The target was Cysteine-rich KTR: MDIIPFENTWPYDKIGEDIYINECPYCGTRNILTAMKVKDLEWAKEEIKTYINMPCCHKRMHIVFADEDYLWTTEPLRRRERKA

The starting minibinder was: SKLRRMNMIAIEGDKNGEKFIFEVSLEYYVSKSGIVERPIAEIFENGVLVERKELKAKTKMELFNALEDFIEDFGDRNGFSDMELYAVRRKHQ

The predicted pose of the binder on its target:
């Protein structure tokens, strides 16, 4: 059983053959159609590392795994501060 | 609309130097266009339901933000000084 901090996840939608992100974690641009292909997503589900080049800001999201709801990323993407 | 069950989320909370473990389930429906419907989050301590809330969200991004808000509020109301959230997966599922 694998575990990752929840801040190292980012939601995506697969609609037909298109992979969308509701909001860019780097710049906040909404409703992004990524260049990720279904085959790339299927490989991520098998732990083959990949990335998404964000078309809005050109930053790379580095992906180590994908499940049905999230991309699992190498670095935290969520902006919320947790109190100690 | 299709019923979805998110992978389990574990919560580790700290209260007066003691650690507490919770599990969170999240179920929701999603339309063909990606609209989230009727999301329900439940928090369990040792398999016992301790809180349930229908979240308000229409996108997955809003859903995950609402879930984090719910968990943060739960921690605040119950006196936890630190709440850590983890996504958990089973390799054979």
């Amino acid at each position: 059983m694998d575990i990752i901090p929840f801040e190292n996840t980012w939601p995506y939608d697969k609609i037909g053959e298109d992979i969308y992100i509701n909001e860019c974690p780097y710049c906040g641009t909404r409703n992004i159609l990524t260049a990720m292909k279904v085959k790339d997503l299927e490989w991520a589900k098998e732990e083959i590392k990949t990335y998404i080049n964000m078309p809005c800001c050109h930053k790379r999201m580095h992906i180590v795994f994908a499940d049905e709801d999230y991309l699992w990323t190498t670095e935290p993407l969520r902006r919320r501060e947790r109190k100690a | 609309s299709k019923l979805r069950r998110m992978n389990m989320i574990a919560i580790e909370g700290d209260k007066n130097g003691e650690k507490f473990i919770f599990e969170v389930s999240l179920e929701y429906y999603v339309s063909k266009s990606g609209i989230v419907e009727r999301p329900i989050a439940e928090i369990f301590e040792n398999g016992v339901l301790v809180e349930r809330k229908e979240l308000k969200a229409k996108t997955k991004m809003e859903l995950f933000n609402a879930l984090e808000d719910f968990i943060e509020d739960f921690g605040d109301r119950n006196g936890f000084s630190d709440m850590e959230l983890y996504a958990v997966r089973r390799k054979h599922q």

All structures, and all verdicts on whether a mutation helped or hurt binding, were computed rather than measured.

## Mutant 1

In this model, K60D left the binder far better at binding the target. On helix 1, K60 had rested against target P11 and hydrogen-bonded to the backbones of target Y12 and E68. The pose shifted, and D60 lay against target W10, its backbone bonding to target E23 despite their like charges. Binder K2 and R4 gained salt bridges to target D13, so the benefit may have come from the whole rearrangement. This mutant became the template.

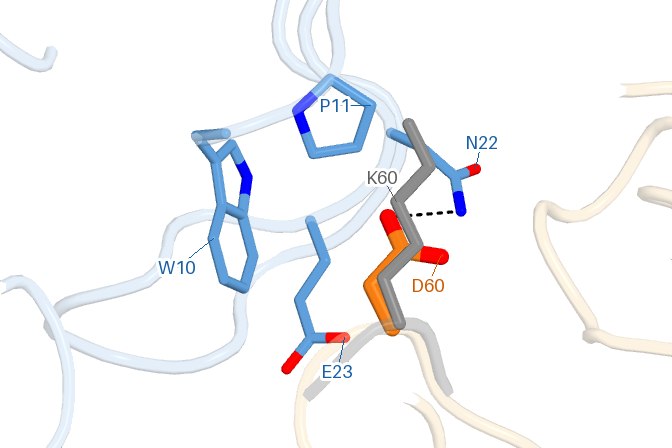
K60D near target W10, P11, N22 and E23 (blue), old side chain gray and new orange, with the old binder laid onto the new pose. The close-ups each come from a single predicted structure, whose polar contacts are dashed; a bond that most other predictions lack is treated as absent in the text.

## Mutant 2

G34N/T59K/A87L meant worse predicted binding. On strand 3, N34 leaned on target N22 but lacked glycine's backbone hydrogen bonds to target N22 and R30. Loop position 59 remained peripheral. On strand 6, L87 kept its backbone pairing with target I4 and added packing against target T9, Y70 and W72, apparently too little to compensate.

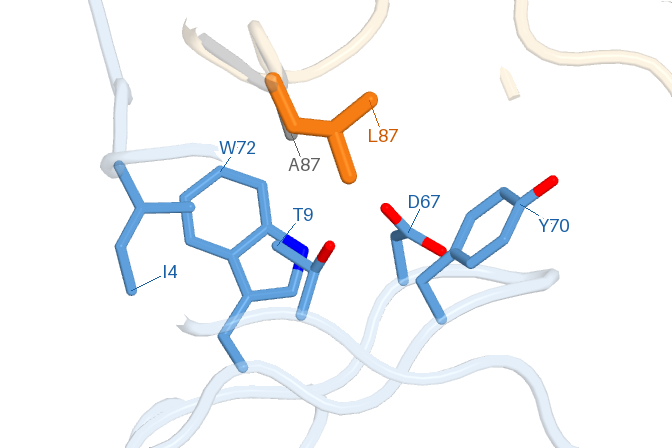
A87L among target I4, T9, Y70 and W72.

## Mutant 3

Predicted affinity after R38N/E54V/S81K turned out higher. Loop positions 38 and 81 and strand 5 position 54 had no lasting contact with the target before or after. Binder K2 gained a salt bridge to target D69, but nothing at the mutated sites explained the improvement. All three mutations entered the template.

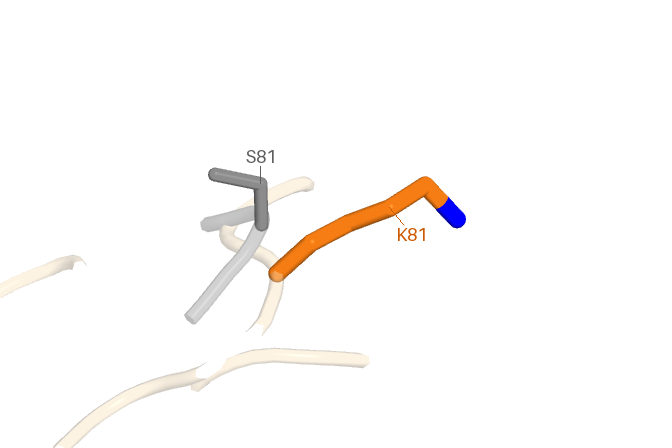
S81K, with no target residue close enough to draw.

## Mutant 4

With M61R/A87L/H92K, the binder's modelled hold loosened. On helix 1, M61 had nestled against target W10, P25 and R78, whereas arginine only hydrogen-bonded to the backbone of that proline. A positive charge plausibly suited this spot beside target R78 poorly. L87 again added packing, and loop position 92 stayed out of contact.

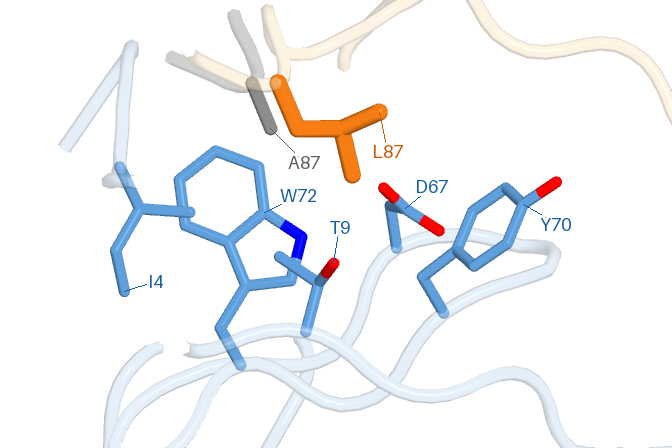
A87L beside target I4, T9, Y70 and W72.

## Mutant 5

Set against the template, K2M/M6S/N65T was computed to bind worse. On strand 1, neutral M2 could not keep lysine's salt bridges to target D13 and D69. S6 hydrogen-bonded to target Y70 but lost methionine's reach to target F6 and T9. Helix position 65 gave up only a glancing contact with target R78, so the strand changes seemed the likelier cause.

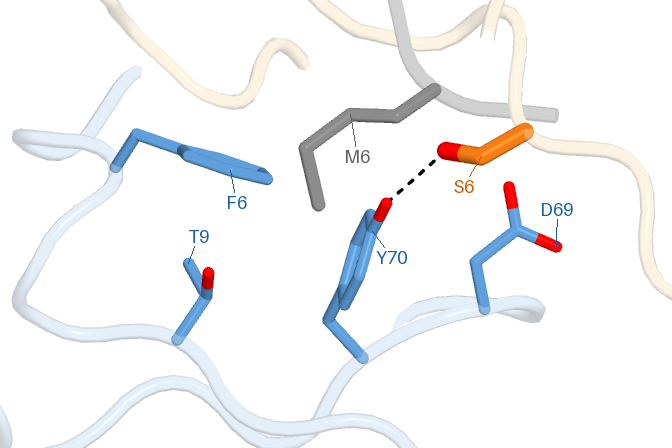
M6S with target F6, T9, D69 and Y70.

## Mutant 6

F20H appeared to impair predicted binding. Neither side chain at this strand 2 position engaged the target. Elsewhere, binder K2 lost its bridge to target D69, and binder M6 came away from target F6 and T9, suggesting an indirect effect.

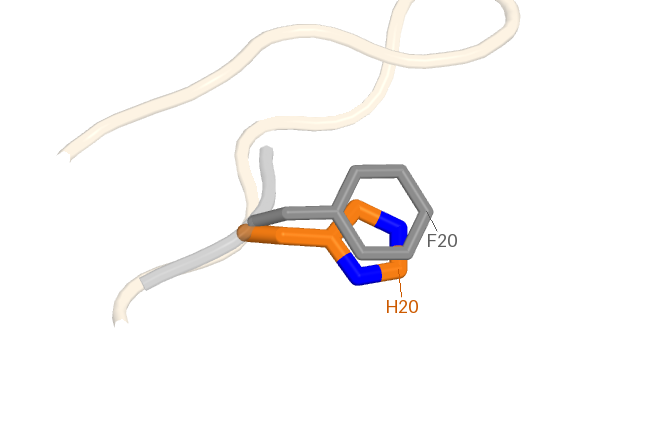
F20H, with the old binder laid onto the new pose and no target residue nearby.

## Mutant 7

In the model, F64E/E68T/D69E made the design a far worse binder. On helix 1, F64 had sat among target F6, W10, P11 and R78, and glutamate retained only F6. T68 lost the salt bridges to target R78 and R80, while binder E69, though still acidic, no longer paired with R80. Putting a charge into an aromatic patch and breaking the nearby ion pairs probably both mattered.

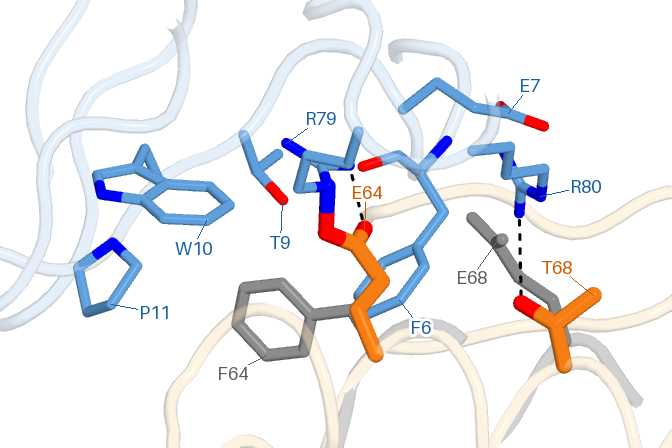
F64E and E68T facing target F6, E7, W10, P11 and R80.

## Mutant 8

For D60E/E68Y/A87L, the predicted result was weaker binding. The longer E60 lost aspartate's packing against target W10 and P11 while staying near acidic target E23. Y68 hydrogen-bonded to target E7 but surrendered the bridges to target R78 and R80. L87 reached target T9 and Y70, yet the losses seemed to outweigh the gains.

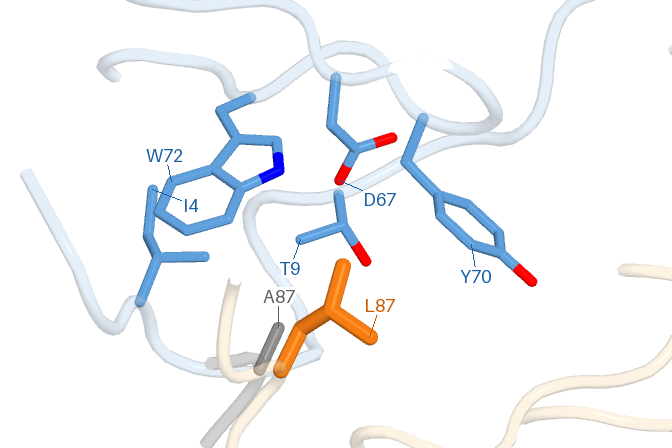
A87L shown with target I4, T9, Y70 and W72.

## Mutant 9

Computed affinity following E45V came out lower. This strand 4 position lay off the interface with either residue. Binder contacts with target D69, T9 and Y70 were lost elsewhere, though the link to the mutation was unclear.

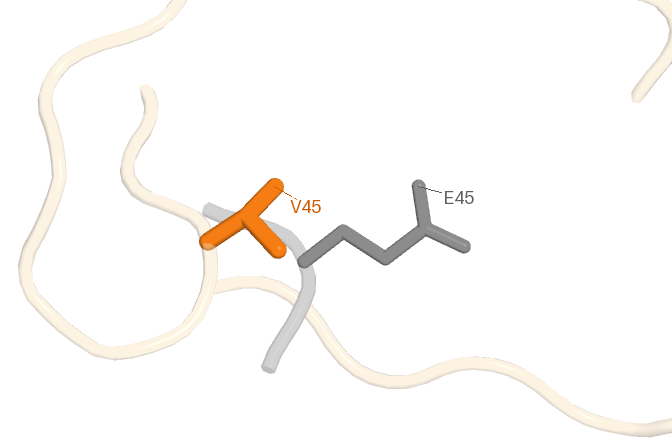
E45V, with no target residue in drawing range.

## Mutant 10

With N7D, the predicted grip on the target slackened. In the template, N7 on strand 1 had no persistent target partner, and aspartate found none. Binder K2, M6 and Y28 lost contacts with target D69, T9 and Y70, respectively, so any effect was presumably indirect.

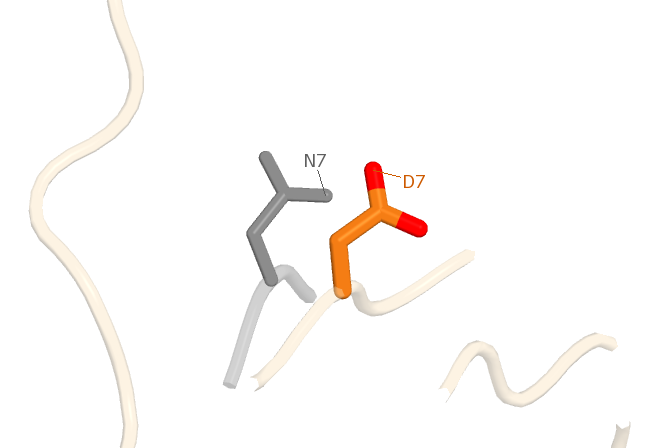
N7D, without any nearby target residue.

## Mutant 11

Compared with the template, K2R/E68M/A87L was predicted to bind less well. R2 kept the bridge to target D13 but not to target D69. M68 lay against target F6, E7 and R78 without glutamate's ion pairs, and L87 touched target F6, T9 and Y70. Extra nonpolar contact seemed a poor exchange for charge pairing.

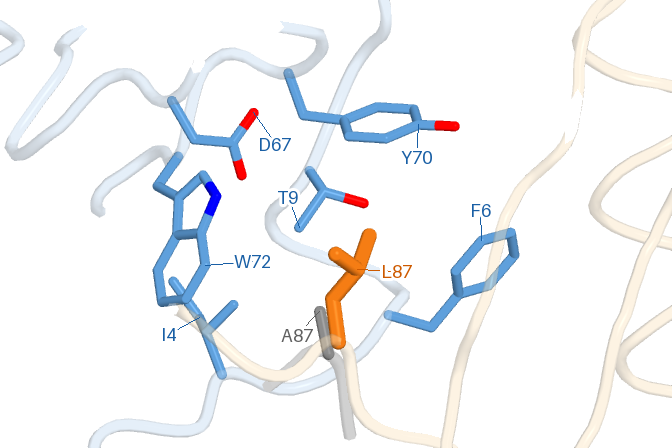
A87L amid target I4, F6, T9, Y70 and W72.

## Mutant 12

M6Y/M61V/K91N appeared to impair modelled binding severely. Bulky Y6 only grazed target D69 and Y70, and short, branched V61 only grazed target W10 and E23. Both methionines had been well packed, perhaps because flexible chains could follow these surfaces. Loop position 91 held no contact either way, while binder K2 lost its salt bridges.

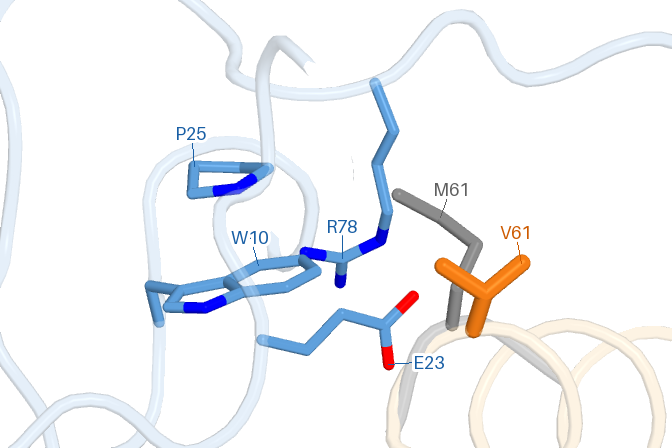
M61V near target W10, E23, P25 and R78.

## Mutant 13

In this model, V50I left the binder worse at holding the target. Position 50 on strand 5 stayed clear of the interface. Salt bridges formed elsewhere to target K83 and R80 while the one from binder K2 to target D69 disappeared, so the contacts gave no clear explanation.

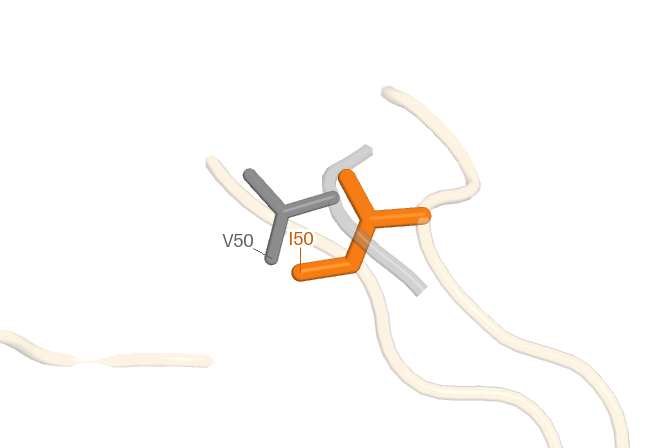
V50I, too far from the target for its residues to be drawn.

## Mutant 14

G13I/F20H/E45V meant better predicted binding. None of these positions, on strands 1, 2 and 4, engaged the target before or after, and binder E68 lost its packing against target R80, leaving the gain unexplained. F20H and E45V had each been unfavorable alone. Either G13I or the combination may have altered the binder's own packing, but G13I was never tried singly. All three joined the template.

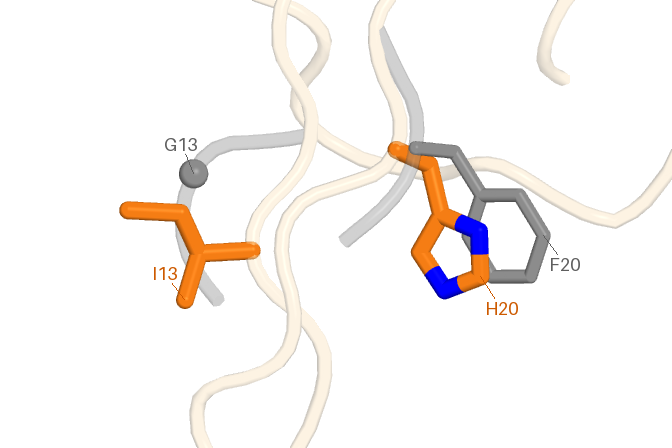
G13I and F20H, with no target residue close by.

## Mutant 15

Expected affinity after M6Q/E68L/A87S turned out far lower. Polar Q6 lost methionine's packing against target F6, T9 and Y70. L68 touched target R80 but gave up target F6 and the bridge to target R78. S87 kept the backbone pairing but lost alanine's contact with target W72. Thinner coverage of the target's aromatic residues was a plausible cause.

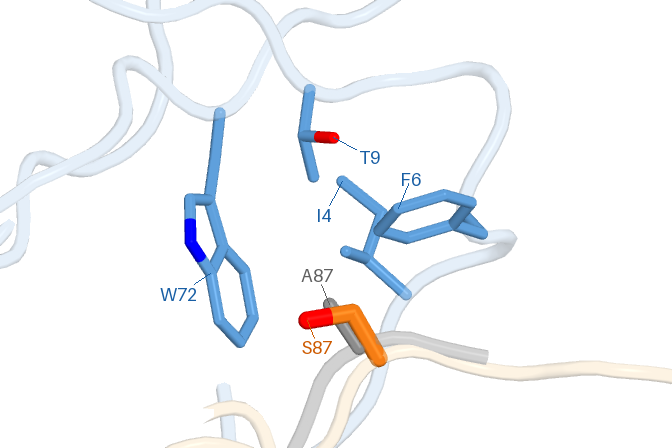
A87S beside target I4, F6, T9 and W72.

## Mutant 16

With M61Y/E68K/R89A, the computed hold weakened. Y61 retained target W10 and R78 but lost P25, and K68 paired with target E7 instead of R78. In the loop after strand 6, A89 kept its backbone bond to target D2 but lost arginine's salt bridge to target E47 and its packing against target F65. Any of these changes could have contributed.

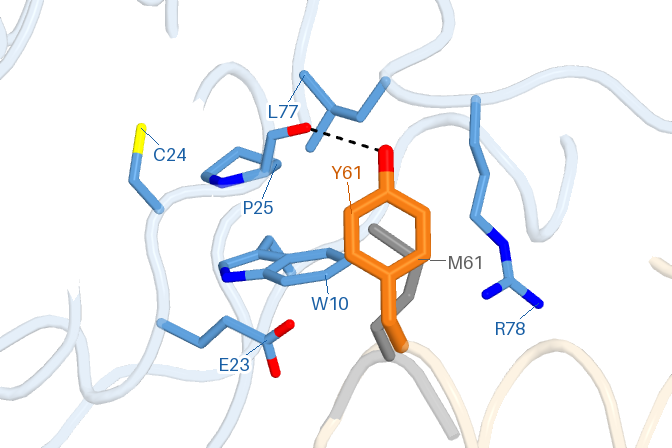
M61Y among target W10, E23, P25 and R78.

## What the predictions favored

The best design was mutant 14, which carried G13I/F20H/R38N/E45V/E54V/K60D/S81K and was predicted to bind far better than the start, with a confidently modelled interface.

Its sequence was: SKLRRMNMIAIEIDKNGEKHIFEVSLEYYVSKSGIVENPIAEIFVNGVLVERKVLKAKTDMELFNALEDFIEDFGDRNGFKDMELYAVRRKHQ

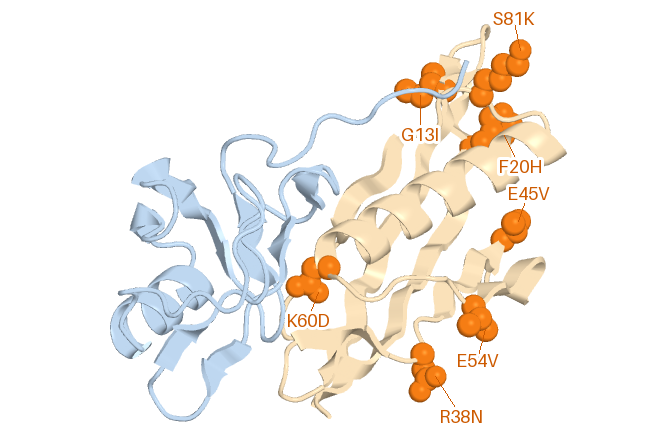
The final complex, target pale blue and binder pale orange, with side chains that differ from the start as orange spheres.

The predictions favored a binder that covered target F6, W10, P11 and Y70 with nonpolar side chains: flexible methionines at 6 and 61 and an aromatic ring at 64. Short aspartate at 60 beat lysine, the only gain traced to a single mutation. Binder L85, A87 and R89 paired backbone to backbone with target F6, I4 and D2. Complementary charges surrounded this core, with binder K2 and R4 at target D13, K2 also at target D69, binder E68 at target R78, and binder R89 at target E47.

The models disfavored mutants that replaced those methionines, put a charge at 64, removed the acid at 68 or shortened R89, and no mutant with leucine or serine at 87 improved. These changes came in groups, so their individual costs remained inferences. Positions away from the interface also mattered, and were best judged in combination.